# Fitting a minibinder to a Phenylobacterium endonuclease domain

The starting design is a 71-residue minibinder that lays its helix against a helix of the target, an endonuclease domain-containing protein from Phenylobacterium sp. Every structure and binding outcome here is computed, and nothing has been measured.

Target sequence: MTEPEVMLWSRLRRRLPDEPVFRRQHPVGVYILDFFCPTARLAVEIDGHLHGEDAQRAHDERRDRWLVSQSLVVQRITASSVFEDVDEIADGLRILAASLAGQKP

Starting binder: QEEEIVFPIENIVGKYRVSAKMDKNGHAQIKVYRVDDDGKKTVLKEINGRMSRKMAFYRVSSLIHYMRALQ

Computed backbone of the complex, before any changes:
């Protein structure tokens, strides 16, 4: 795992009462997600290249469409945002996960 | 001075996305896009304002629920 992944995992790995659980390095189809919350169907990807080369961007968009076709929400965050405030990122991901898990049909 | 936080939300059936970014001063820009078959993006809604990262996540989740209801 990269350094920002280690930092974020140290926050997400904690089991809190009544909160959704996150997993790391979760396989889905041919892809491996940095983090995944099953009850929220939330995929989390740390990306250091949000505005990278066109080929990388096209590959990322194809992966995202495939993940969405599997009813997953894809949340991308930058490595720099993790370095600046990992606690706020983790809190936000828990908020999103709780909202998505609570809104099952 | 800008810092971008981009969290593209892709739980969209069909052509819609929600994205958000935020700078170091706490100014957020949250957009709902329609993406056409040829890849052109049309912004349908934009929310700008000072907010916490927690509030930005709440806004994004509300927009996802809104878009799911439109499908």
């Amino acid at each position: 795992m990269t350094e920002p992944e280690v930092m974020l995992w140290s926050r997400l790995r904690r089991r809190l009462p009544d909160e959704p659980v996150f997993r790391r390095q979760h396989p889905v189809g041919v892809y491996i997600l940095d983090f995944f919350c099953p009850t929220a169907r939330l995929a989390v990807e740390i990306d250091g290249h949000l505005h990278g080369e066109d080929a990388q961007r096209a590959h990322d968009e194809r992966r995202d469409r495939w993940l969405v076709s599997q009813s997953l929400v894809v949340q991308r965050i930058t490595a720099s945002s993790v370095f600046e405030d990992v606690d706020e990122i983790a809190d936000g991901l828990r908020i999103l996960a709780a909202s998505l898990a609570g809104q099952k049909p | 001075q800008e810092e971008e936080i981009v969290f593209p939300i892709e739980n969209i059936v069909g052509k819609y996305r929600v994205s958000a970014k935020m700078d170091k001063n706490g100014h957020a820009q949250i957009k709902v896009y329609r993406v056409d078959d040829d890849g052109k993006k049309t912004v349908l809604k934009e929310i700008n304002g000072r907010m916490s990262r927690k509030m930005a996540f709440y806004r994004v989740s509300s927009l996802i629920h809104y878009m799911r209801a439109l499908q």

Along the binder's helix, K54 forms a salt bridge with target D91 and rests against target I95. Binder F57, Y58 and S61 lie on target G92, I95 and L96, respectively. Further along, binder H65 hydrogen-bonds to target S99 and contacts target L100 and Q103.

Each mutant is built on the best design so far, called the reference, and compared with it. Substitutions are always in the binder.

## The binder's first strand

The first mutant combines I5V and E10T. Binder I5 sits in a loop with no consistent target contact, while E10, in the first strand, grazes target V74. With the reference as the baseline, the pair leaves predicted affinity about level.

Binder V5 now brushes target S81, and T10 rests on target V73. Binder P8, N11 and R53 also pick up contacts, but these add up to no clear advantage, and the starting design remains the reference.

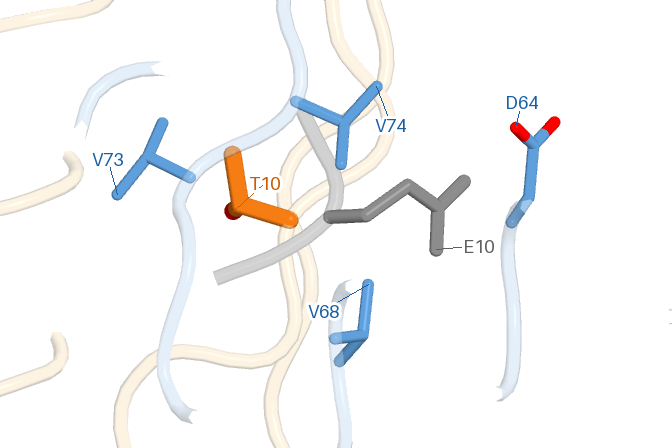
E10T near target D64, V68, V73 and V74, with the old side chain in gray, the new one in orange and target residues in blue. Only one of the repeated predictions is pictured each time, with dashes for its possible hydrogen bonds; a bond that most other predictions lack is treated as absent in the text.

Next door, N11I replaces an asparagine that lightly touches target V73 and V74. Set against the reference, this mutant is predicted to bind less well. It has no reliable bound arrangement, so contacts cannot explain the loss, and the substitution is dropped.

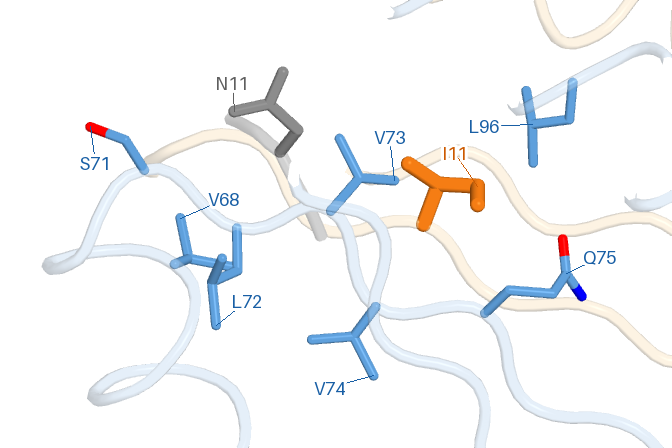
N11I laid onto the earlier design's pose, near target V73, V74, Q75 and L96.

## Helix against helix

R68E reverses a charge near the end of the binder's helix, where arginine skims target V73 and L100. Here's what R68E does to this binder: it lowers predicted affinity. The mutant's placement is uncertain. Arginine's reach or charge may matter more than its light contacts suggest, and R68 stays.

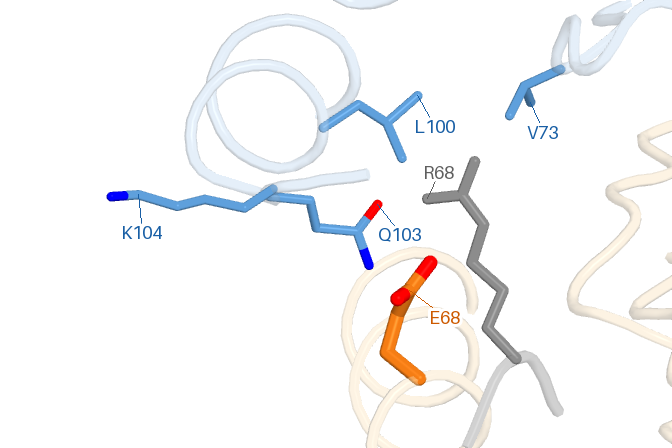
R68E beside target V73, L100, Q103 and K104.

V6S changes a strand residue with no stable target contact, and its companion F57L changes the helix residue lying over target G92. Following both, the binder is expected to hold the target less tightly, so neither is kept.

No dependable pose emerges. Glycine leaves a hollow on a helix surface that a ring may cover better than leucine does, although V6S could share the blame.

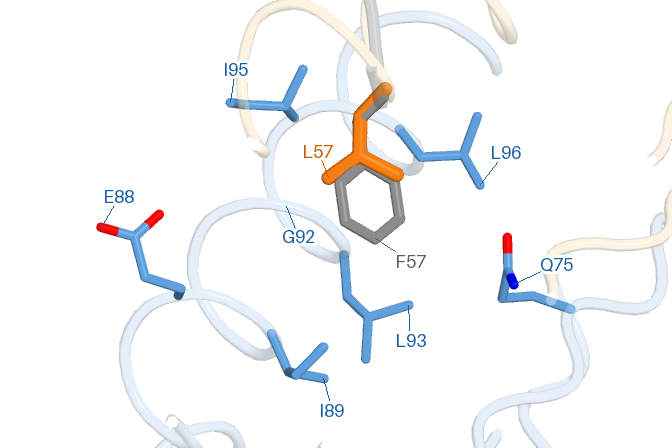
F57L laid onto the earlier design's pose, with target I89, G92, L93 and L96.

F57N, on its own, trades that ring over target G92 for a small polar amide. Relative to the reference, it lowers predicted affinity. The binder has no convincing placement, plausibly because asparagine is too short and polar for this greasy hollow. F57 stays.

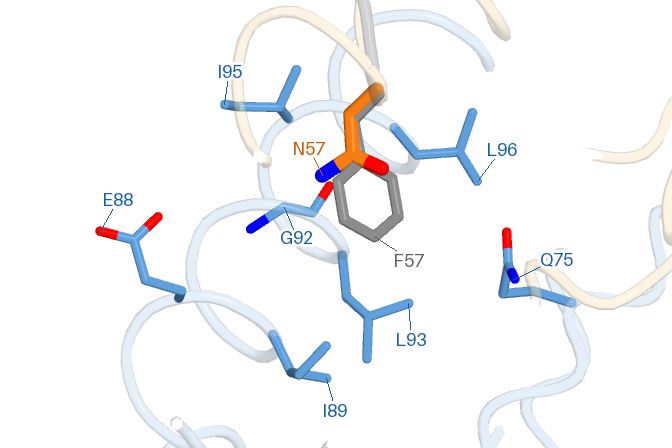
F57N overlaid on the earlier pose, near target I89, G92, L93 and I95.

Y58L and S61R alter the helix residues resting on target I95 and L96. Compared with the reference, the mutant's computed binding is inferior, and it is set aside.

Its pose is unresolved. Leucine may give up useful ring surface, or arginine may crowd a spot where serine fits, but the two effects cannot be separated.

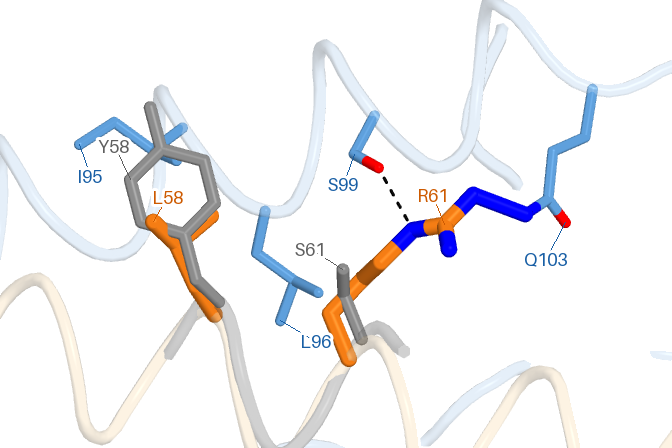
S61R and Y58L with target I95, L96, S99 and Q103.

F57K puts a flexible, charged side chain in place of the ring on target G92. The predicted effect is lower affinity, with no trustworthy pose. Lysine has length but no flat face, and burying its charge among hydrophobic residues is probably costly. The reference is unchanged.

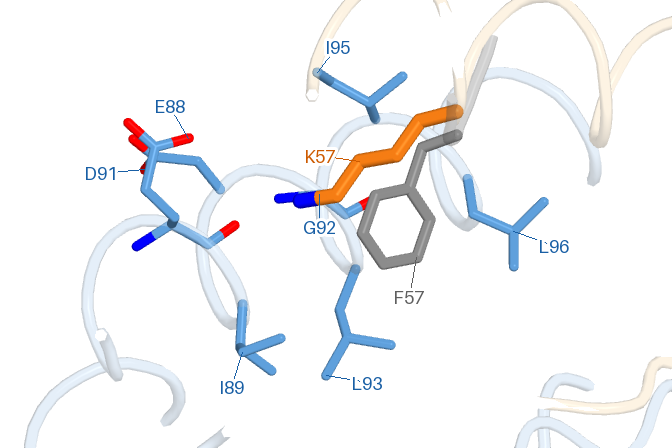
F57K overlaid on the earlier pose, near target E88, D91, G92 and L93.

R53K keeps the positive charge at a helix position that loosely touches target S81, E84, D85 and E88. Following R53K, the binder is predicted to bind more tightly, and this mutant becomes the reference.

Binder K53 settles against target E88, and binder V6 gains a backbone hydrogen bond to target S81, while binder K54 loses its packing and salt bridge with target D91. The slimmer lysine may fit this acidic patch more easily and let the strand approach.

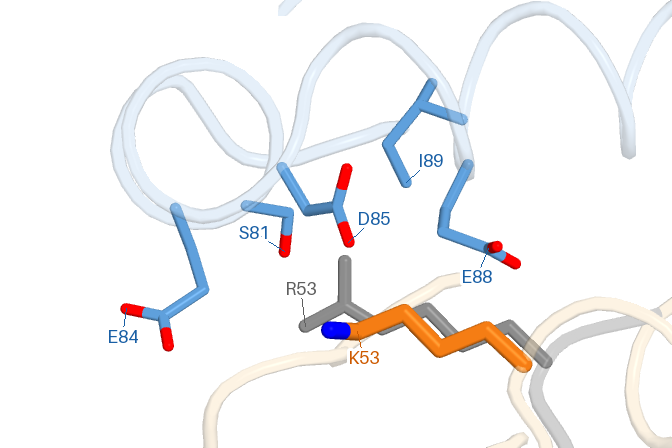
R53K among target S81, E84, D85, E88 and I89.

## The strand edge and the neighboring helix

F7L and P8A change adjacent strand residues that lie against target I89 and T78, respectively. With the reference as the baseline, the pair raises predicted affinity, and both are carried forward.

Binder L7 only grazes the target, but A8 keeps the packing on target T78, forms a backbone-to-backbone hydrogen bond with it, and adds a backbone hydrogen bond to target S81. Binder N11 gains contact with target Q75 and binder K53 a salt bridge to target D85, while a few other contacts lapse. Proline has no backbone NH to donate, so alanine plausibly frees the strand to pair, though P8A is not tested alone.

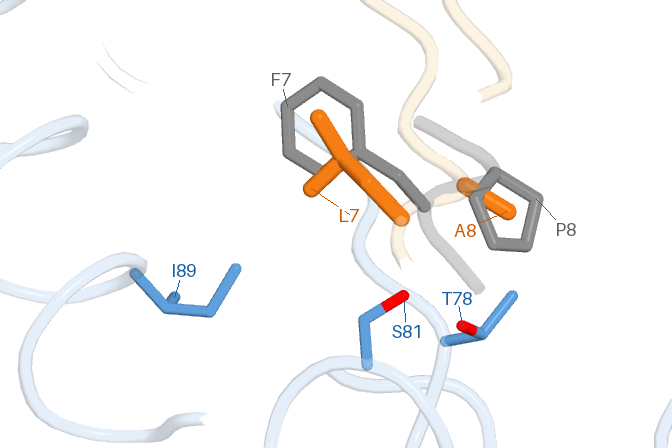
P8A and F7L beside target T78, S81 and I89.

F57I and R68N replace the ring now covering target I89 and G92 and the arginine brushing target V73, L100 and Q103. Set against the reference, this mutant's predicted binding is far inferior, and it is discarded.

It cannot be placed with confidence. Branched isoleucine may be a poor substitute for a flat ring, and asparagine lacks arginine's reach, so either could contribute.

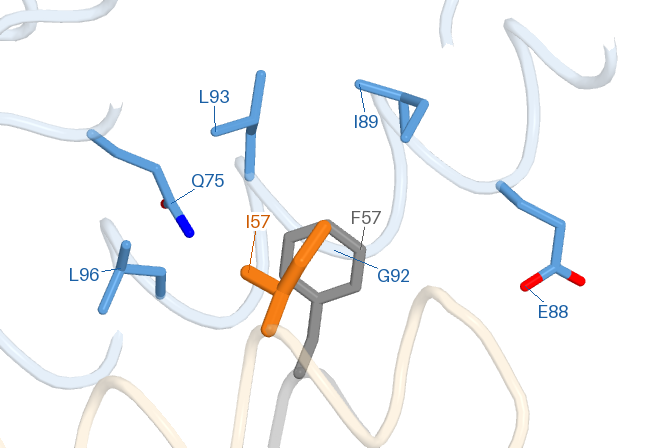
F57I with target Q75, I89, G92 and L93.

K54R and I64M are conservative helix changes. In this reference, binder K54 forms salt bridges with target E88 and D91 and contacts target I95, while binder I64 rests on target L96. Here's what the pair does: it leaves predicted affinity essentially unchanged.

R54 retains the salt bridge to target D91 and makes a backbone hydrogen bond to target E88, and M64 still meets target L96. Similar chemistry seems to do a similar job, and neither is adopted.

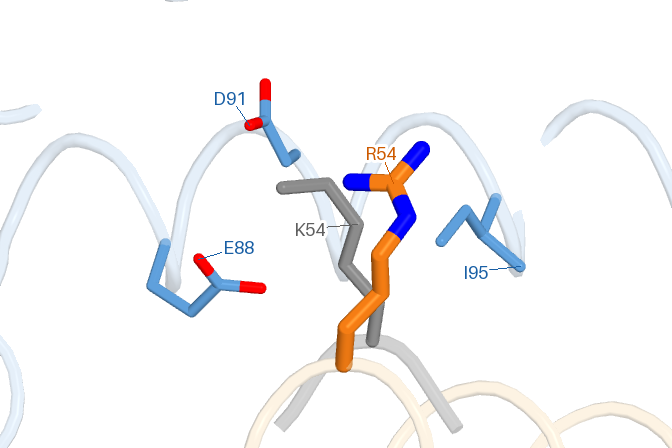
K54R next to target E88, D91 and I95.

I9D puts a charge where the strand leans on target I77, while K54L removes the charge paired with target E88 and D91. Following these substitutions, the binder is expected to bind far less tightly, and the reference stands.

No reliable complex is predicted. Aspartate against a hydrophobic side chain and leucine beside two carboxylates are both plausible mismatches.

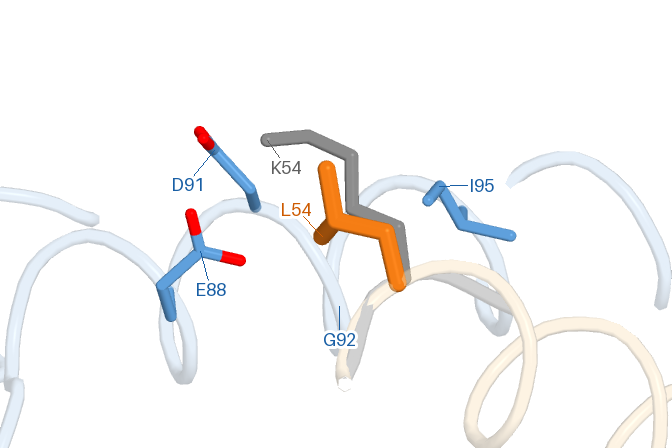
K54L laid onto the earlier design's pose, near target E88, D91, G92 and I95.

I9M and N11I change the strand residue on target I77 and the asparagine now hydrogen-bonded to target Q75. Against the reference baseline, they raise predicted affinity, and the mutant takes over as reference.

M9 keeps the contact with target I77, I11 lies against target Q75 without the hydrogen bond, and binder S61 gains a hydrogen bond to target S99. N11I alone was unfavorable in the starting design, so its effect may depend on M9 or on the strand now being paired. M9 could also supply the whole gain.

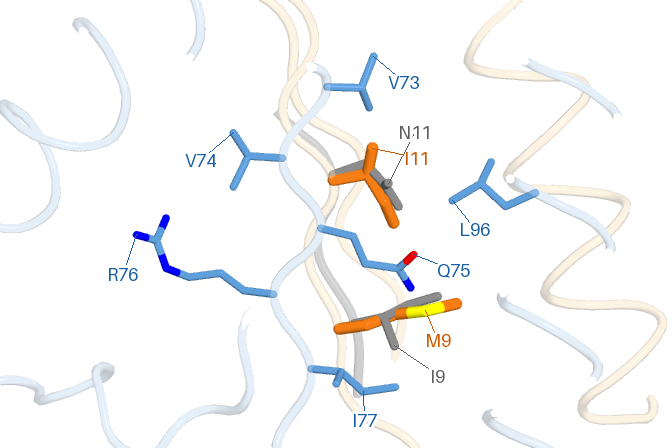
N11I and I9M along target V73 through I77, with target L96.

## Across the strand and helix together

The next mutant combines V6E, I11F, K53M and F57Y. Binder V6 contacts target E84, I11 rests on target Q75, K53 forms a salt bridge with target D85, and F57 covers target I89 and G92. Compared with the reference, its modelled binding is inferior, and none of the four is kept.

E6 only skims target S81, yet F11 reaches target L96, M53 lies across target D85, E88 and I89, and Y57 hydrogen-bonds to target Q75. Adding a negative charge and removing a positive one near an acidic patch may outweigh those new contacts.

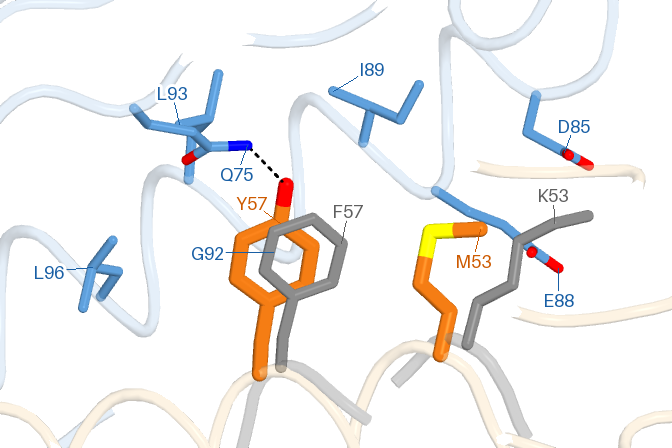
F57Y and K53M with target Q75, D85, E88, I89 and G92.

M9A, E10W, V13G and K53V also come together. Binder M9 and V13 rest on target I77 and V73, E10 pairs its backbone with target R76, and K53 engages target D85 and E88. Here's what the set does: it sharply lowers predicted affinity, and it is dropped.

The binder shifts. W10 lands on target D64, V68 and V74, A9 leaves target I77, G13 has no lasting contact, and V53 retains only target E88. Binder A8 also loses its hydrogen bonds to target T78 and S81. Trimming two hydrophobic anchors while adding a bulky ring probably pulls the strand out of alignment.

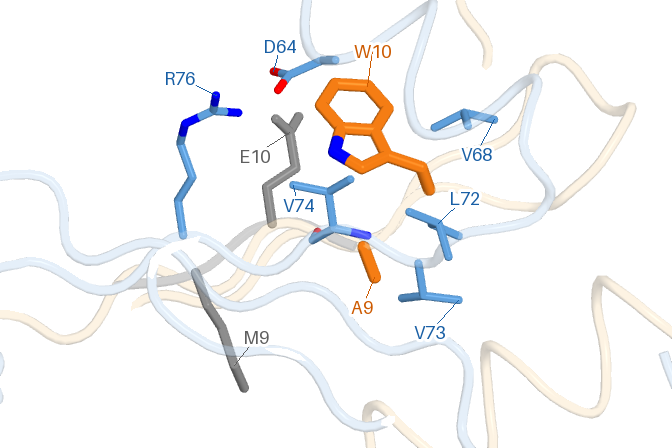
E10W and M9A near target D64, V68, V73, V74 and R76, with the old binder laid onto the new pose.

I12K, F57W, I64T and H65N span the interface. Binder I12 contacts target D64 and V74, F57 covers target I89 and G92, I64 grazes target L96 and L100, and H65 now just brushes target S99. Following these substitutions, the binder is predicted to bind more tightly, and all four enter the reference.

K12 keeps the backbone pairing with target V74 and adds salt bridges to target E61 and D64. W57 spreads over target Q75, I89, G92 and L93, and T64 sits on target L96. N65 hydrogen-bonds to target S99, including its backbone, and nestles against target L100 and Q103. Binder R68 reaches the backbone of target L100, although binder K53 loses its salt bridge and S61 its hydrogen bond. Matched charges, a broader ring and better polar contacts may all help, but none is isolated.

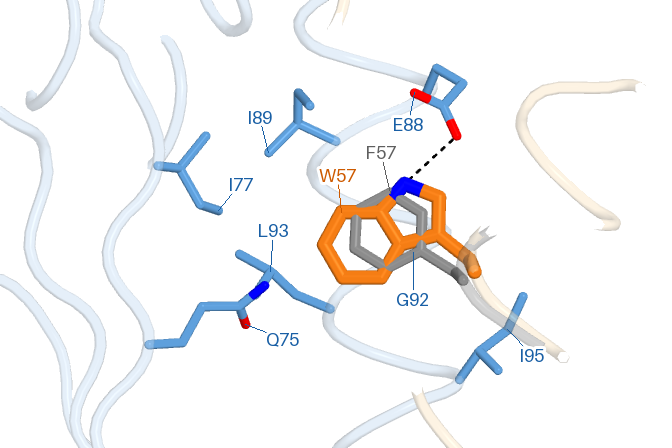
F57W among target Q75, I77, I89, G92 and L93.

## Beside the acidic patch

K53D and K54E reverse two helix charges, where K53 leans on target E88 and K54 lightly touches target E88 and I95. With the reference as the baseline, predicted affinity falls steeply, so both lysines stay.

The mutant has no credible pose. Repulsion is the likely cause, since the new carboxylates would face target E84, D85 and E88.

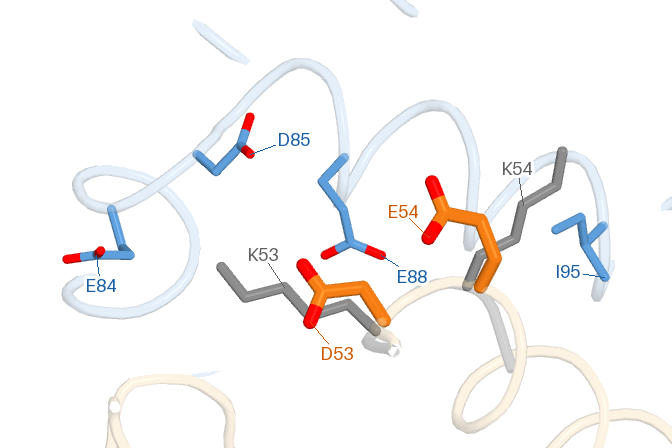
K54E and K53D overlaid on the earlier pose, near target E84, D85, E88 and I95.

G49R changes a fourth-strand residue with no persistent target contact, and K54R changes the lysine grazing target E88 and I95. Set against the reference, the mutant's predicted binding is about the same, and it is not adopted.

R49 still finds no steady partner, R54 makes the same light contacts, and binder N65 loses its packing on target S99. Extra positive charge seems to offer little where it meets nothing.

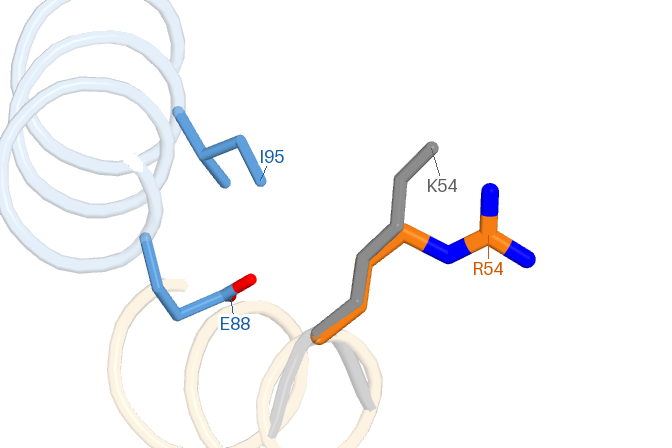
K54R beside target E88 and I95.

## What this target wants from a binder

The best design carries F7L, P8A, I9M, N11I, I12K, R53K, F57W, I64T and H65N. Its interface is modelled with confidence, and its predicted binding is far better than that of the starting design.

Final binder: QEEEIVLAMEIKVGKYRVSAKMDKNGHAQIKVYRVDDDGKKTVLKEINGRMSKKMAWYRVSSLTNYMRALQ

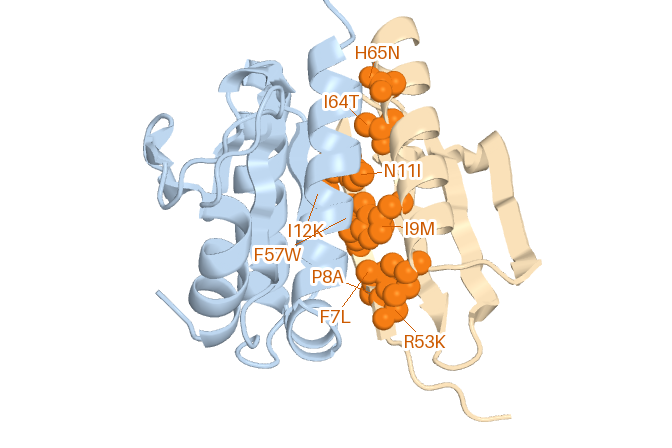
The whole final complex, with the target in pale blue, the binder in pale orange and side chains that differ from the start as orange spheres.

The predictions favor a binder that grips with both a strand and a helix. On the strand, binder positions 8, 10 and 12 pair their backbones with target T78, R76 and V74, which argues against proline at 8. Hydrophobic side chains at binder 9, 11 and 13 cover target I77, Q75 and V73, and lysine at 12 suits target E61 and D64.

On the helix, the predictions favor a broad, largely nonpolar ring at binder 57 over target G92. Binder Y58 covers target I95, and compact residues at 61 and 64 meet target L96. Binder N65 and R68 supply hydrogen bonds around target S99, L100 and Q103. Positive charge suits binder 53 and 54, with lysine preferred at 53 and either lysine or arginine tolerated at 54.

Single substitutions argue against a small polar or charged residue at binder 57 and against glutamate at 68. Combined substitutions suggest, less directly, avoiding negative charge opposite the target's acidic patch and keeping the strand's hydrophobic anchors in place.